Designing an antibody against the PH domain of human PLEKHA1

The target is the PH domain of human pleckstrin homology domain-containing family A member 1.

Target sequence: AVIKAGYCVKQGAVMKNWKRRYFQLDENTIGYFKSELEKEPLRVIPLKEVHKVQECKQSDIMMRDNLFEIVTTSRTFYVQADSPEEMHSWIKAVSGAIV

Starting antibody Fv, numbered sequentially along each chain: VH: QVQLVQSGAEVKKPGSSVKVSCKASGYTFTGHIMHWVRQAPGQGLEWIGYIRPRSGKTEYNQKFKDKATITADESTNTAYMELSSLRSEDTAVYYCARSHMVDWYWGQGTLVTVSS VL: DIQMTQSPSTLSASVGDRVTITCSASSSVSNLHWYQQKPGKAPKLLIYTVDDLESGVPARFSGSGSGTEFTLTISSLQPDDFATYYCHQTDSLPFTFGQGTKVEVK

Folding the sequences together gives this model.
């Protein structure tokens, strides 16, 4: 069952480019799709691999607002939410799901 | 509905200053970077700088750092840009634009004309 | 500063034509965007981050490229597409625009 879903903008790992992605959180995973209409995810991350989710302190350097980070075993994902309220909602939802 | 409404056109003499306003509505003003961009007649677009309204922190294109001063007033949801020591080459349309994810939402523009 | 150079500066075309506009950056960029601007109006985003179509933008618009060379394509020009087009980079400060390409009636 989906806990939270919505569009965010995510920084690419290699190119550092910012792409819009449809994020989806359920009780076991957080993943993202190219769009809401796509059936196949671009990435699925087991919540067991998520160590913490927090507001990004480097938003000034990244020249963007409403950034949060998802820290996982393999890498840190930098994600921009639609608004400050939505950023905090994502942080709350993912943090709650990983316990 | 997001709106950015800018102050009206200005005609100024060389050496004077002008303060352009950009009143925002329909979103959380303090949650989004506000940019300023200019376009001289028949010319392309130039980025002037931005402000983070919550902190007042600014970034400027070096070309404009001694020309433009960007401020924001949280109580009125209004961003401002003051241009000093105006010269004829400062004649342009000046836009404010709010960052939102991958897009910028633009004001209608303010024509500033500098003539003797 | 990353300089953005568009080609051509002006392009004459007819309805139905395939239109291609190029943008060259003085150093490699990843966050390259395309805007449309009509006289007296603010710019409108068409394509963000090289090749992603903004919501509500017709599918005849597409973007491609990488590194320092980028292309905006209009597959079949429509009357609404006569306008000036700008590329724009947001990789580094200062953010910069190309000088523009005016697409006008042949």
């Amino acid at each position: 069952a989906v806990i939270k879903a919505g569009y965010c903008v995510k920084q690419g790992a290699v190119m550092k480019n910012w792409k819009r992605r449809y994020f989806q959180l359920d009780e076991n995973t957080i993943g993202y799709f190219k769009s809401e209409l796509e059936k196949e995810p671009l990435r699925v991350i087991p919540l067991k691999e998520v160590h913490k989710v927090q507001e990004c302190k480097q938003s000034d350097i990244m020249m963007r607002d409403n950034l949060f980070e998802i820290v996982t075993t393999s890498r840190t994902f930098y994600v921009q939410a639609d608004s400050p309220e939505e950023m905090h909602s994502w942080i709350k939802a993912v943090s709650g799901a990983i316990v | 509905q997001v709106q950015l409404v800018q102050s009206g056109a200005e005609v100024k003499k060389p050496g004077s200053s002008v303060k352009v306003s950009c009143k925002a509505s329909g979103y959380t003003f303090t949650g989004h970077i506000m940019h300023w961009v200019r376009q001289a007649p028949g010319q392309g677009l130039e980025w002037i700088g931005y402000i983070r309204p919550r902190s007042g922190k600014t970034e400027y294109n070096q070309k404009f750092k001694d020309k433009a001063t960007i401020t924001a007033d949280e109580s009125t949801n209004t961003a401002y840009m003051e241009l000093s020591s105006l010269r004829s080459e400062d004649t342009a349309v000046y836009y404010c634009a709010r960052s939102h994810m991958v897009d910028w939402y633009w004001g209608q523009g303010t024509l500033v004309t500098v003539s003797s | 500063d990353i300089q953005m150079t568009q080609s051509p500066s002006t392009l004459s075309a007819s309805v139905g034509d395939r239109v291609t506009i190029t943008c060259s950056a003085s150093s490699s960029v990843s966050n390259l965007h395309w805007y449309q601007q009509k006289p007296g109006k603010a710019p409108k985003l068409l394509i963000y981050t090289v090749d992603d179509l903004e919501s509500g933008v017709p599918a005849r618009f597409s973007g491609s490229g990488s590194g320092t060379e980028f292309t905006l394509t209009i597959s079949s020009l429509q009357p609404d597409d006569f306008a000036t087009y700008y590329c724009h980079q947001t990789d580094s400060l200062p953010f910069t625009f190309g000088q523009g390409t005016k697409v006008e009636v042949k």

All structures and outcomes here are computed predictions, untested by experiment.

Q: With the starting design as the template, what does heavy-chain G31F in CDR-H1 do?

A: It underperforms badly in silico. The backbone of Gly31 hydrogen-bonds to target Asn66, but with phenylalanine the complex cannot be modelled reliably. The loop may need glycine's small size or backbone freedom.

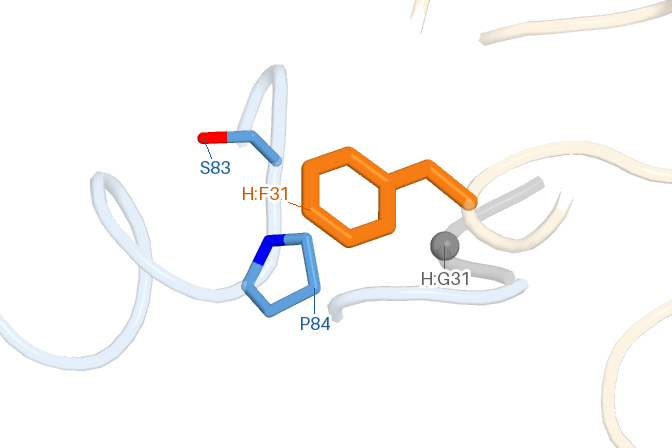
Heavy-chain G31F, with the old residue in gray, the new in orange, and target Ser83 and Pro84 in blue. Here and below, any dashes link polar atoms that lie close in one sampled model; a bond that most other predictions lack is treated as absent in the text.

Q: How does heavy-chain M101L in CDR-H3 fare?

A: It scores below the template. Methionine lies against target Cys8, Val9 and Asp82. Leucine keeps Val9 and a backbone hydrogen bond to target Arg64, but trades the other contacts for target Gln80. Its branched shape may fit less well.

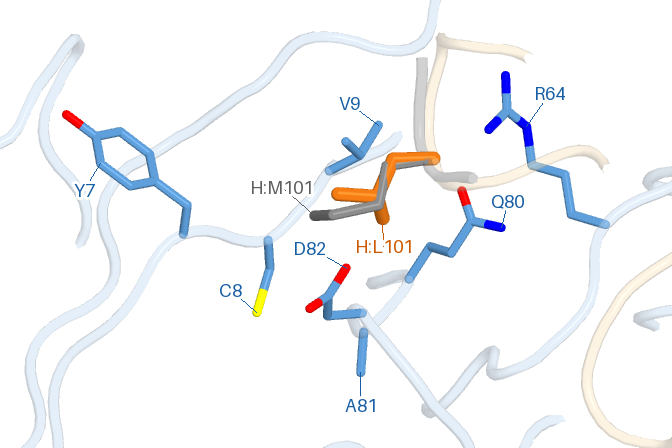
Heavy-chain M101L among target Cys8, Val9, Arg64, Gln80 and Asp82.

Q: What about its neighbour, heavy-chain H100N?

A: This variant outperforms the template in silico and replaces it. Histidine rests against target Asp82, hydrogen-bonding to its side chain and backbone, while asparagine keeps only the side-chain bond. Heavy-chain Met101 now also reaches target Tyr7 and Gln80, and heavy-chain Val102 shifts from target Val9 to Arg20. Although some light-chain contacts go, the smaller residue may let CDR-H3 settle better.

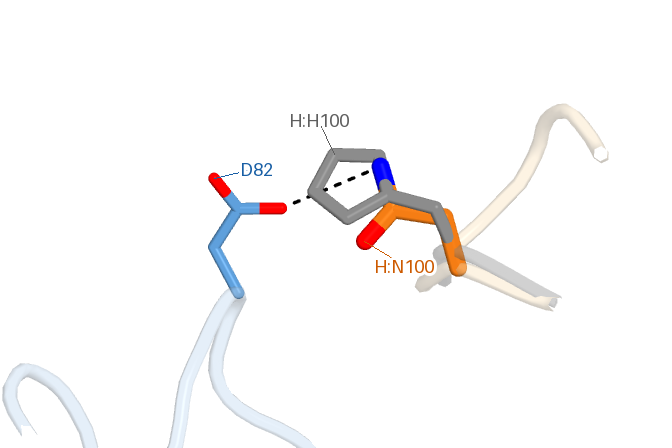
Heavy-chain H100N beside target Asp82.

Q: What follows from heavy-chain R54S in CDR-H2?

A: The predicted effect is about neutral, and the template stays. Arginine only grazes target Pro84, and serine makes no lasting contact, suggesting a peripheral position.

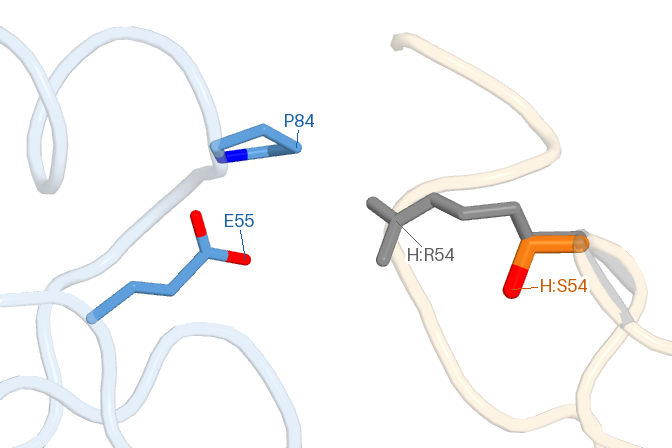
Heavy-chain R54S with target Glu55 and Pro84.

Q: How does heavy-chain K57N/N100Y, spanning CDR-H2 and CDR-H3, compare?

A: It scores far below the template. Lys57 forms a salt bridge with target Asp60, which neutral asparagine cannot replace. Tyr100 leans on target Asp82 without the hydrogen bond Asn100 makes. Either loss could matter, and this variant does not separate them.

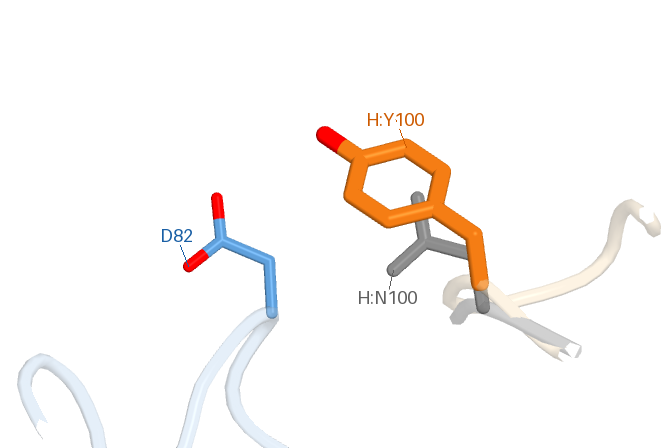
Heavy-chain N100Y beside target Asp82.

Q: What happens with light-chain L93R in CDR-L3?

A: It is predicted to impair binding severely. Leucine joins light-chain Phe95 against target Met63, whereas the arginine variant has no dependable placement. A charge probably suits this hydrophobic contact poorly.

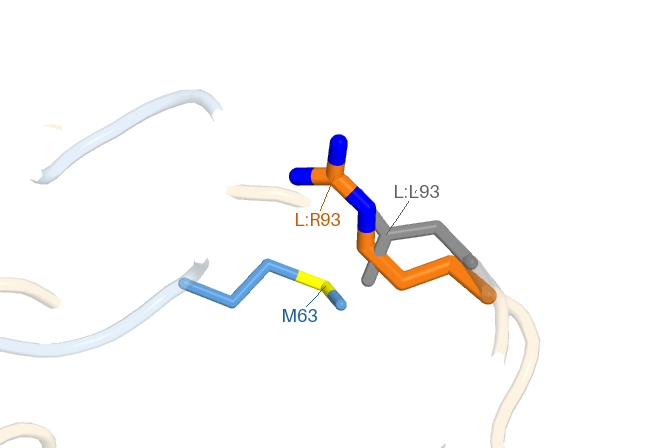
Light-chain L93R beside target Met63.

Q: What does heavy-chain M101L do now that Asn100 is present?

A: The predicted effect is strongly negative. Leucine retains most of methionine's packing but loses target Tyr7 and the backbone hydrogen bond to target Arg64. Different contacts suffer in the two leucine variants, so overall fit, perhaps helped by methionine's flexibility, is a likelier explanation than any single bond.

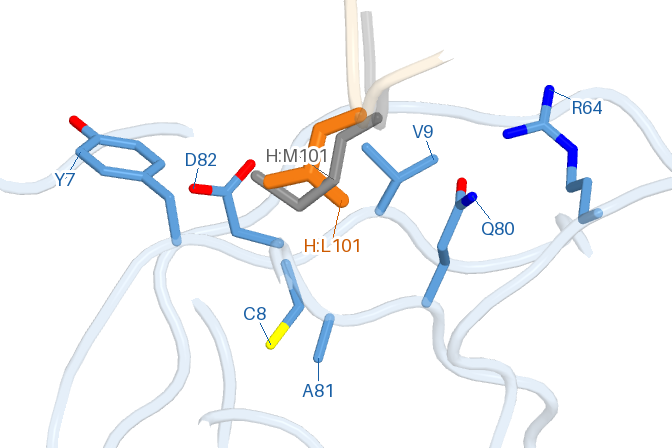
Heavy-chain M101L among target Tyr7, Val9, Arg64, Gln80 and Asp82.

Q: And heavy-chain H32Y/K57Y, in CDR-H1 and CDR-H2?

A: The pair underperforms by a wide margin in silico. Where His32 only brushes the surface, Tyr32 meets target Ser83 and Pro84 and hydrogen-bonds to the backbone of Asp82. However, Tyr57 loses the salt bridge to target Asp60, and heavy-chain Ile33 and Arg52 lose contacts with target Arg64. Both variants lacking Lys57 fare poorly, which hints that its charge matters, though neither isolates it.

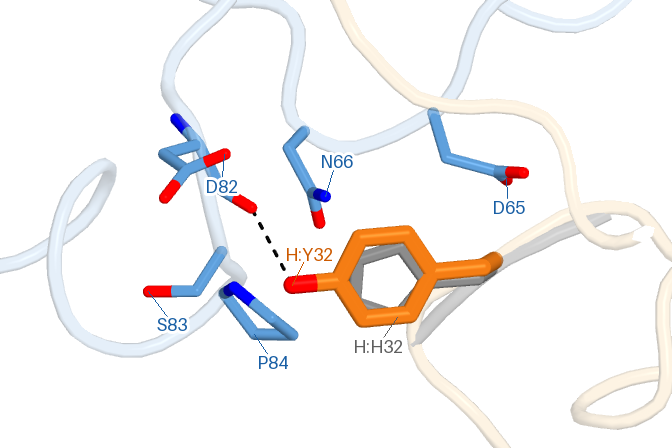
Heavy-chain H32Y with target Asp82, Ser83 and Pro84.

Q: What is the effect of light-chain D52T in CDR-L2?

A: The variant scores far below the template. Aspartate's salt bridge with target Arg20 gives way to a hydrogen bond from threonine to target Lys19, and some heavy-chain contacts with target Arg64 and Tyr7 disappear. These adjacent basic residues, Lys19 and Arg20, seem to favor an acidic partner.

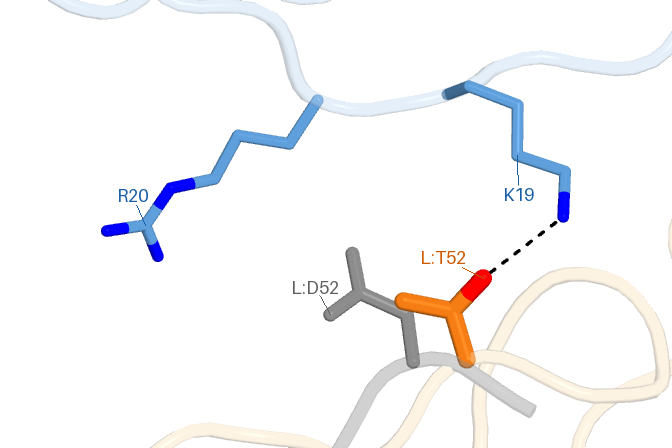
Light-chain D52T with target Lys19 and Arg20.

Q: How does heavy-chain G31S/M101N fare?

A: A large loss of binding is predicted. In the template, these positions make backbone hydrogen bonds to target Asn66 and Arg64, and Met101 covers the surface around target Val9. The variant yields no trustworthy complex, so contacts cannot show whether crowding at 31 or a shorter, polar residue at 101 is responsible.

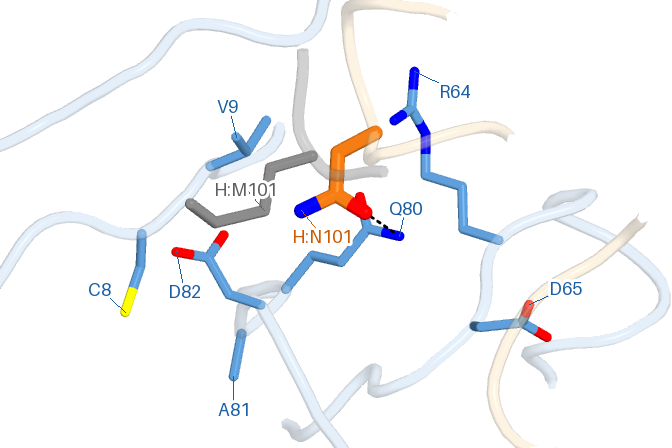
Heavy-chain M101N among target Cys8, Val9, Arg64 and Asp82.

Q: What about heavy-chain R52H in CDR-H2 with light-chain T90I in CDR-L3?

A: Together they greatly underperform in silico. Arg52 forms salt bridges with target Asp60 and Asp65 and hydrogen-bonds to the backbones of target Ser59 and Arg64. Histidine, shorter and mostly neutral, manages only hydrogen bonds to the aspartates. Light-chain position 90 scarcely reaches the target either way, so losing arginine is the likelier, though unproven, cause.

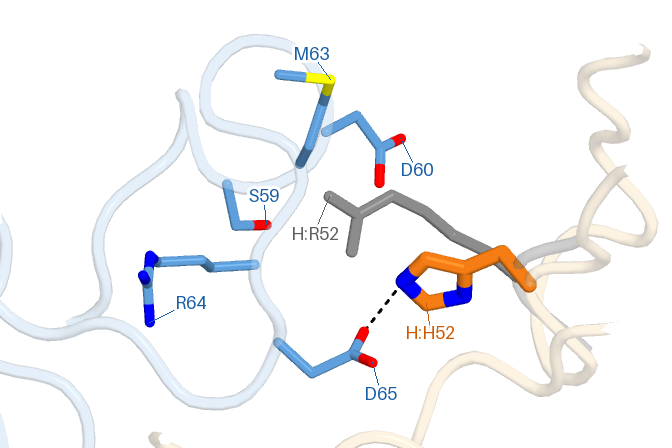
Heavy-chain R52H with target Ser59, Asp60, Arg64 and Asp65.

Q: What does heavy-chain G31L do?

A: Its predicted effect is sharply negative. Glycine's backbone bonds to target Asn66, but leucine, like phenylalanine, leaves the binding arrangement uncertain. The difficulty evidently extends beyond aromatic rings.

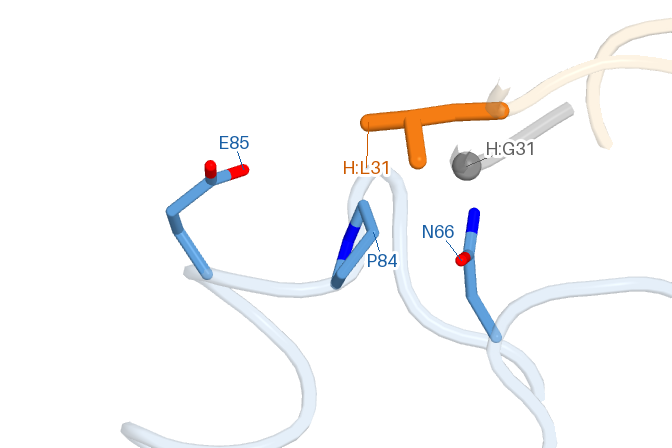
Heavy-chain G31L with target Asn66, Pro84 and Glu85.

Q: How does heavy-chain V102I in CDR-H3 fare with light-chain Y48F in the framework?

A: The pair is predicted to improve binding and becomes the template. Ile102 keeps valine's contact with target Arg20 and also reaches Val9. Phe48 gives up tyrosine's hydrogen bond to target Arg64 and lies against Trp18, while heavy-chain Thr28 gains contact with target Pro84. Better hydrophobic packing is a plausible reason, but neither mutation can be credited alone.

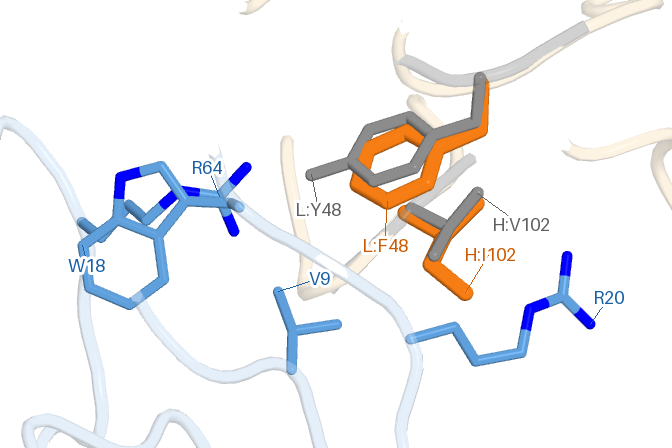
Light-chain Y48F and heavy-chain V102I with target Val9, Trp18, Arg20 and Arg64.

Q: What happens when heavy-chain G31L is made on this template?

A: It again scores far below its template. No reliable complex emerges to compare with glycine's bond to target Asn66, reinforcing the inference that this position has little room for bulk.

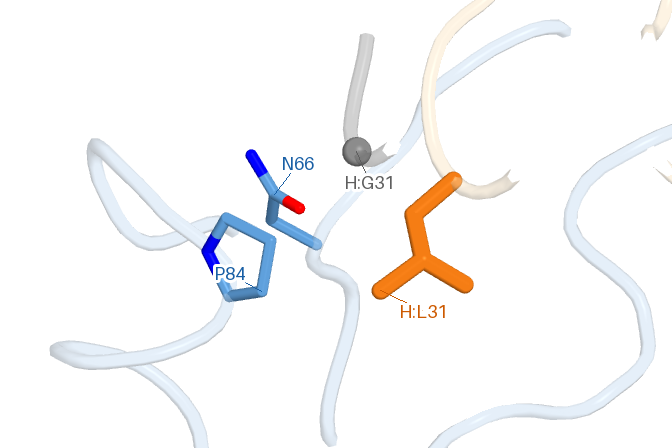
Heavy-chain G31L with target Asn66 and Pro84.

Q: How does heavy-chain I33Y in CDR-H1 compare?

A: It underperforms in silico. Tyrosine preserves isoleucine's contacts with target Arg64 and Asp65 and adds Met63. Meanwhile, heavy-chain Arg52 exchanges its hydrogen bonds to the backbones of target Ser59 and Arg64 for one to the Ser59 side chain. The ring may displace this arginine, so added contact need not mean a better fit.

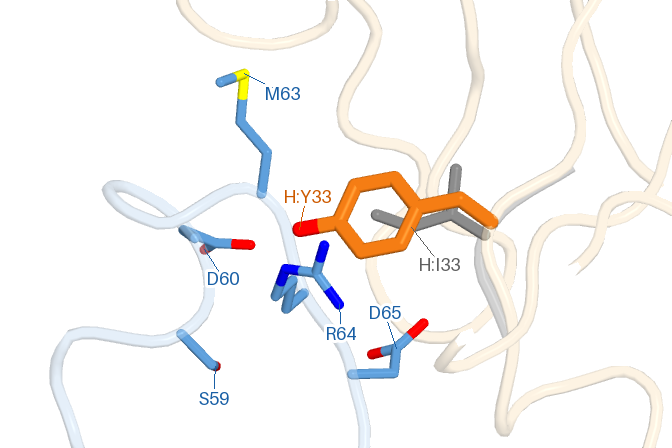
Heavy-chain I33Y with target Ser59, Met63, Arg64 and Asp65.

The best design overall scores above the start and carries heavy-chain H100N/V102I and light-chain Y48F: VH: QVQLVQSGAEVKKPGSSVKVSCKASGYTFTGHIMHWVRQAPGQGLEWIGYIRPRSGKTEYNQKFKDKATITADESTNTAYMELSSLRSEDTAVYYCARSNMIDWYWGQGTLVTVSS VL: DIQMTQSPSTLSASVGDRVTITCSASSSVSNLHWYQQKPGKAPKLLIFTVDDLESGVPARFSGSGSGTEFTLTISSLQPDDFATYYCHQTDSLPFTFGQGTKVEVK

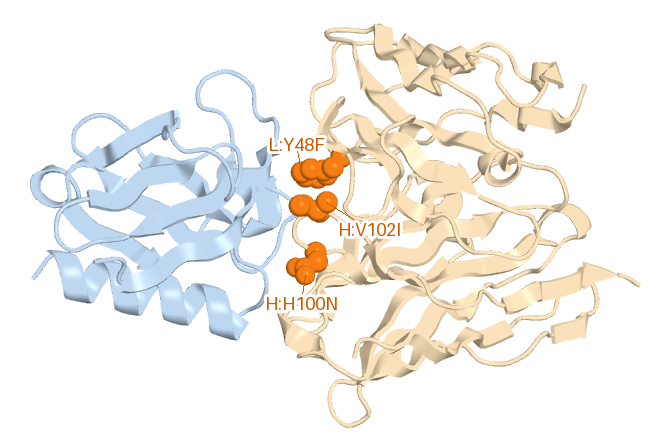
The final complex, with the target in pale blue, the antibody in pale orange and the mutated side chains as orange spheres.

The predictions favor a binder that matches this target's charges: heavy-chain Arg52 facing target Asp60 and Asp65, heavy-chain Lys57 facing Asp60, and light-chain Asp52 and Glu54 facing target Arg20. In heavy-chain CDR-H3, they favor compact, polar Asn100 at target Asp82 and flexible Met101 across target Cys8, Val9 and Gln80 through Asp82.

Hydrophobic side chains complete the modelled interface, with light-chain Leu93 and Phe95 on target Met63 and, supported only as a pair, heavy-chain Ile102 on target Val9 and light-chain Phe48 on target Trp18. The predictions argue against replacing heavy-chain Gly31 with anything bulky, putting tyrosine at heavy-chain 33 or leucine at 101, neutralizing the salt bridges, or placing arginine against target Met63.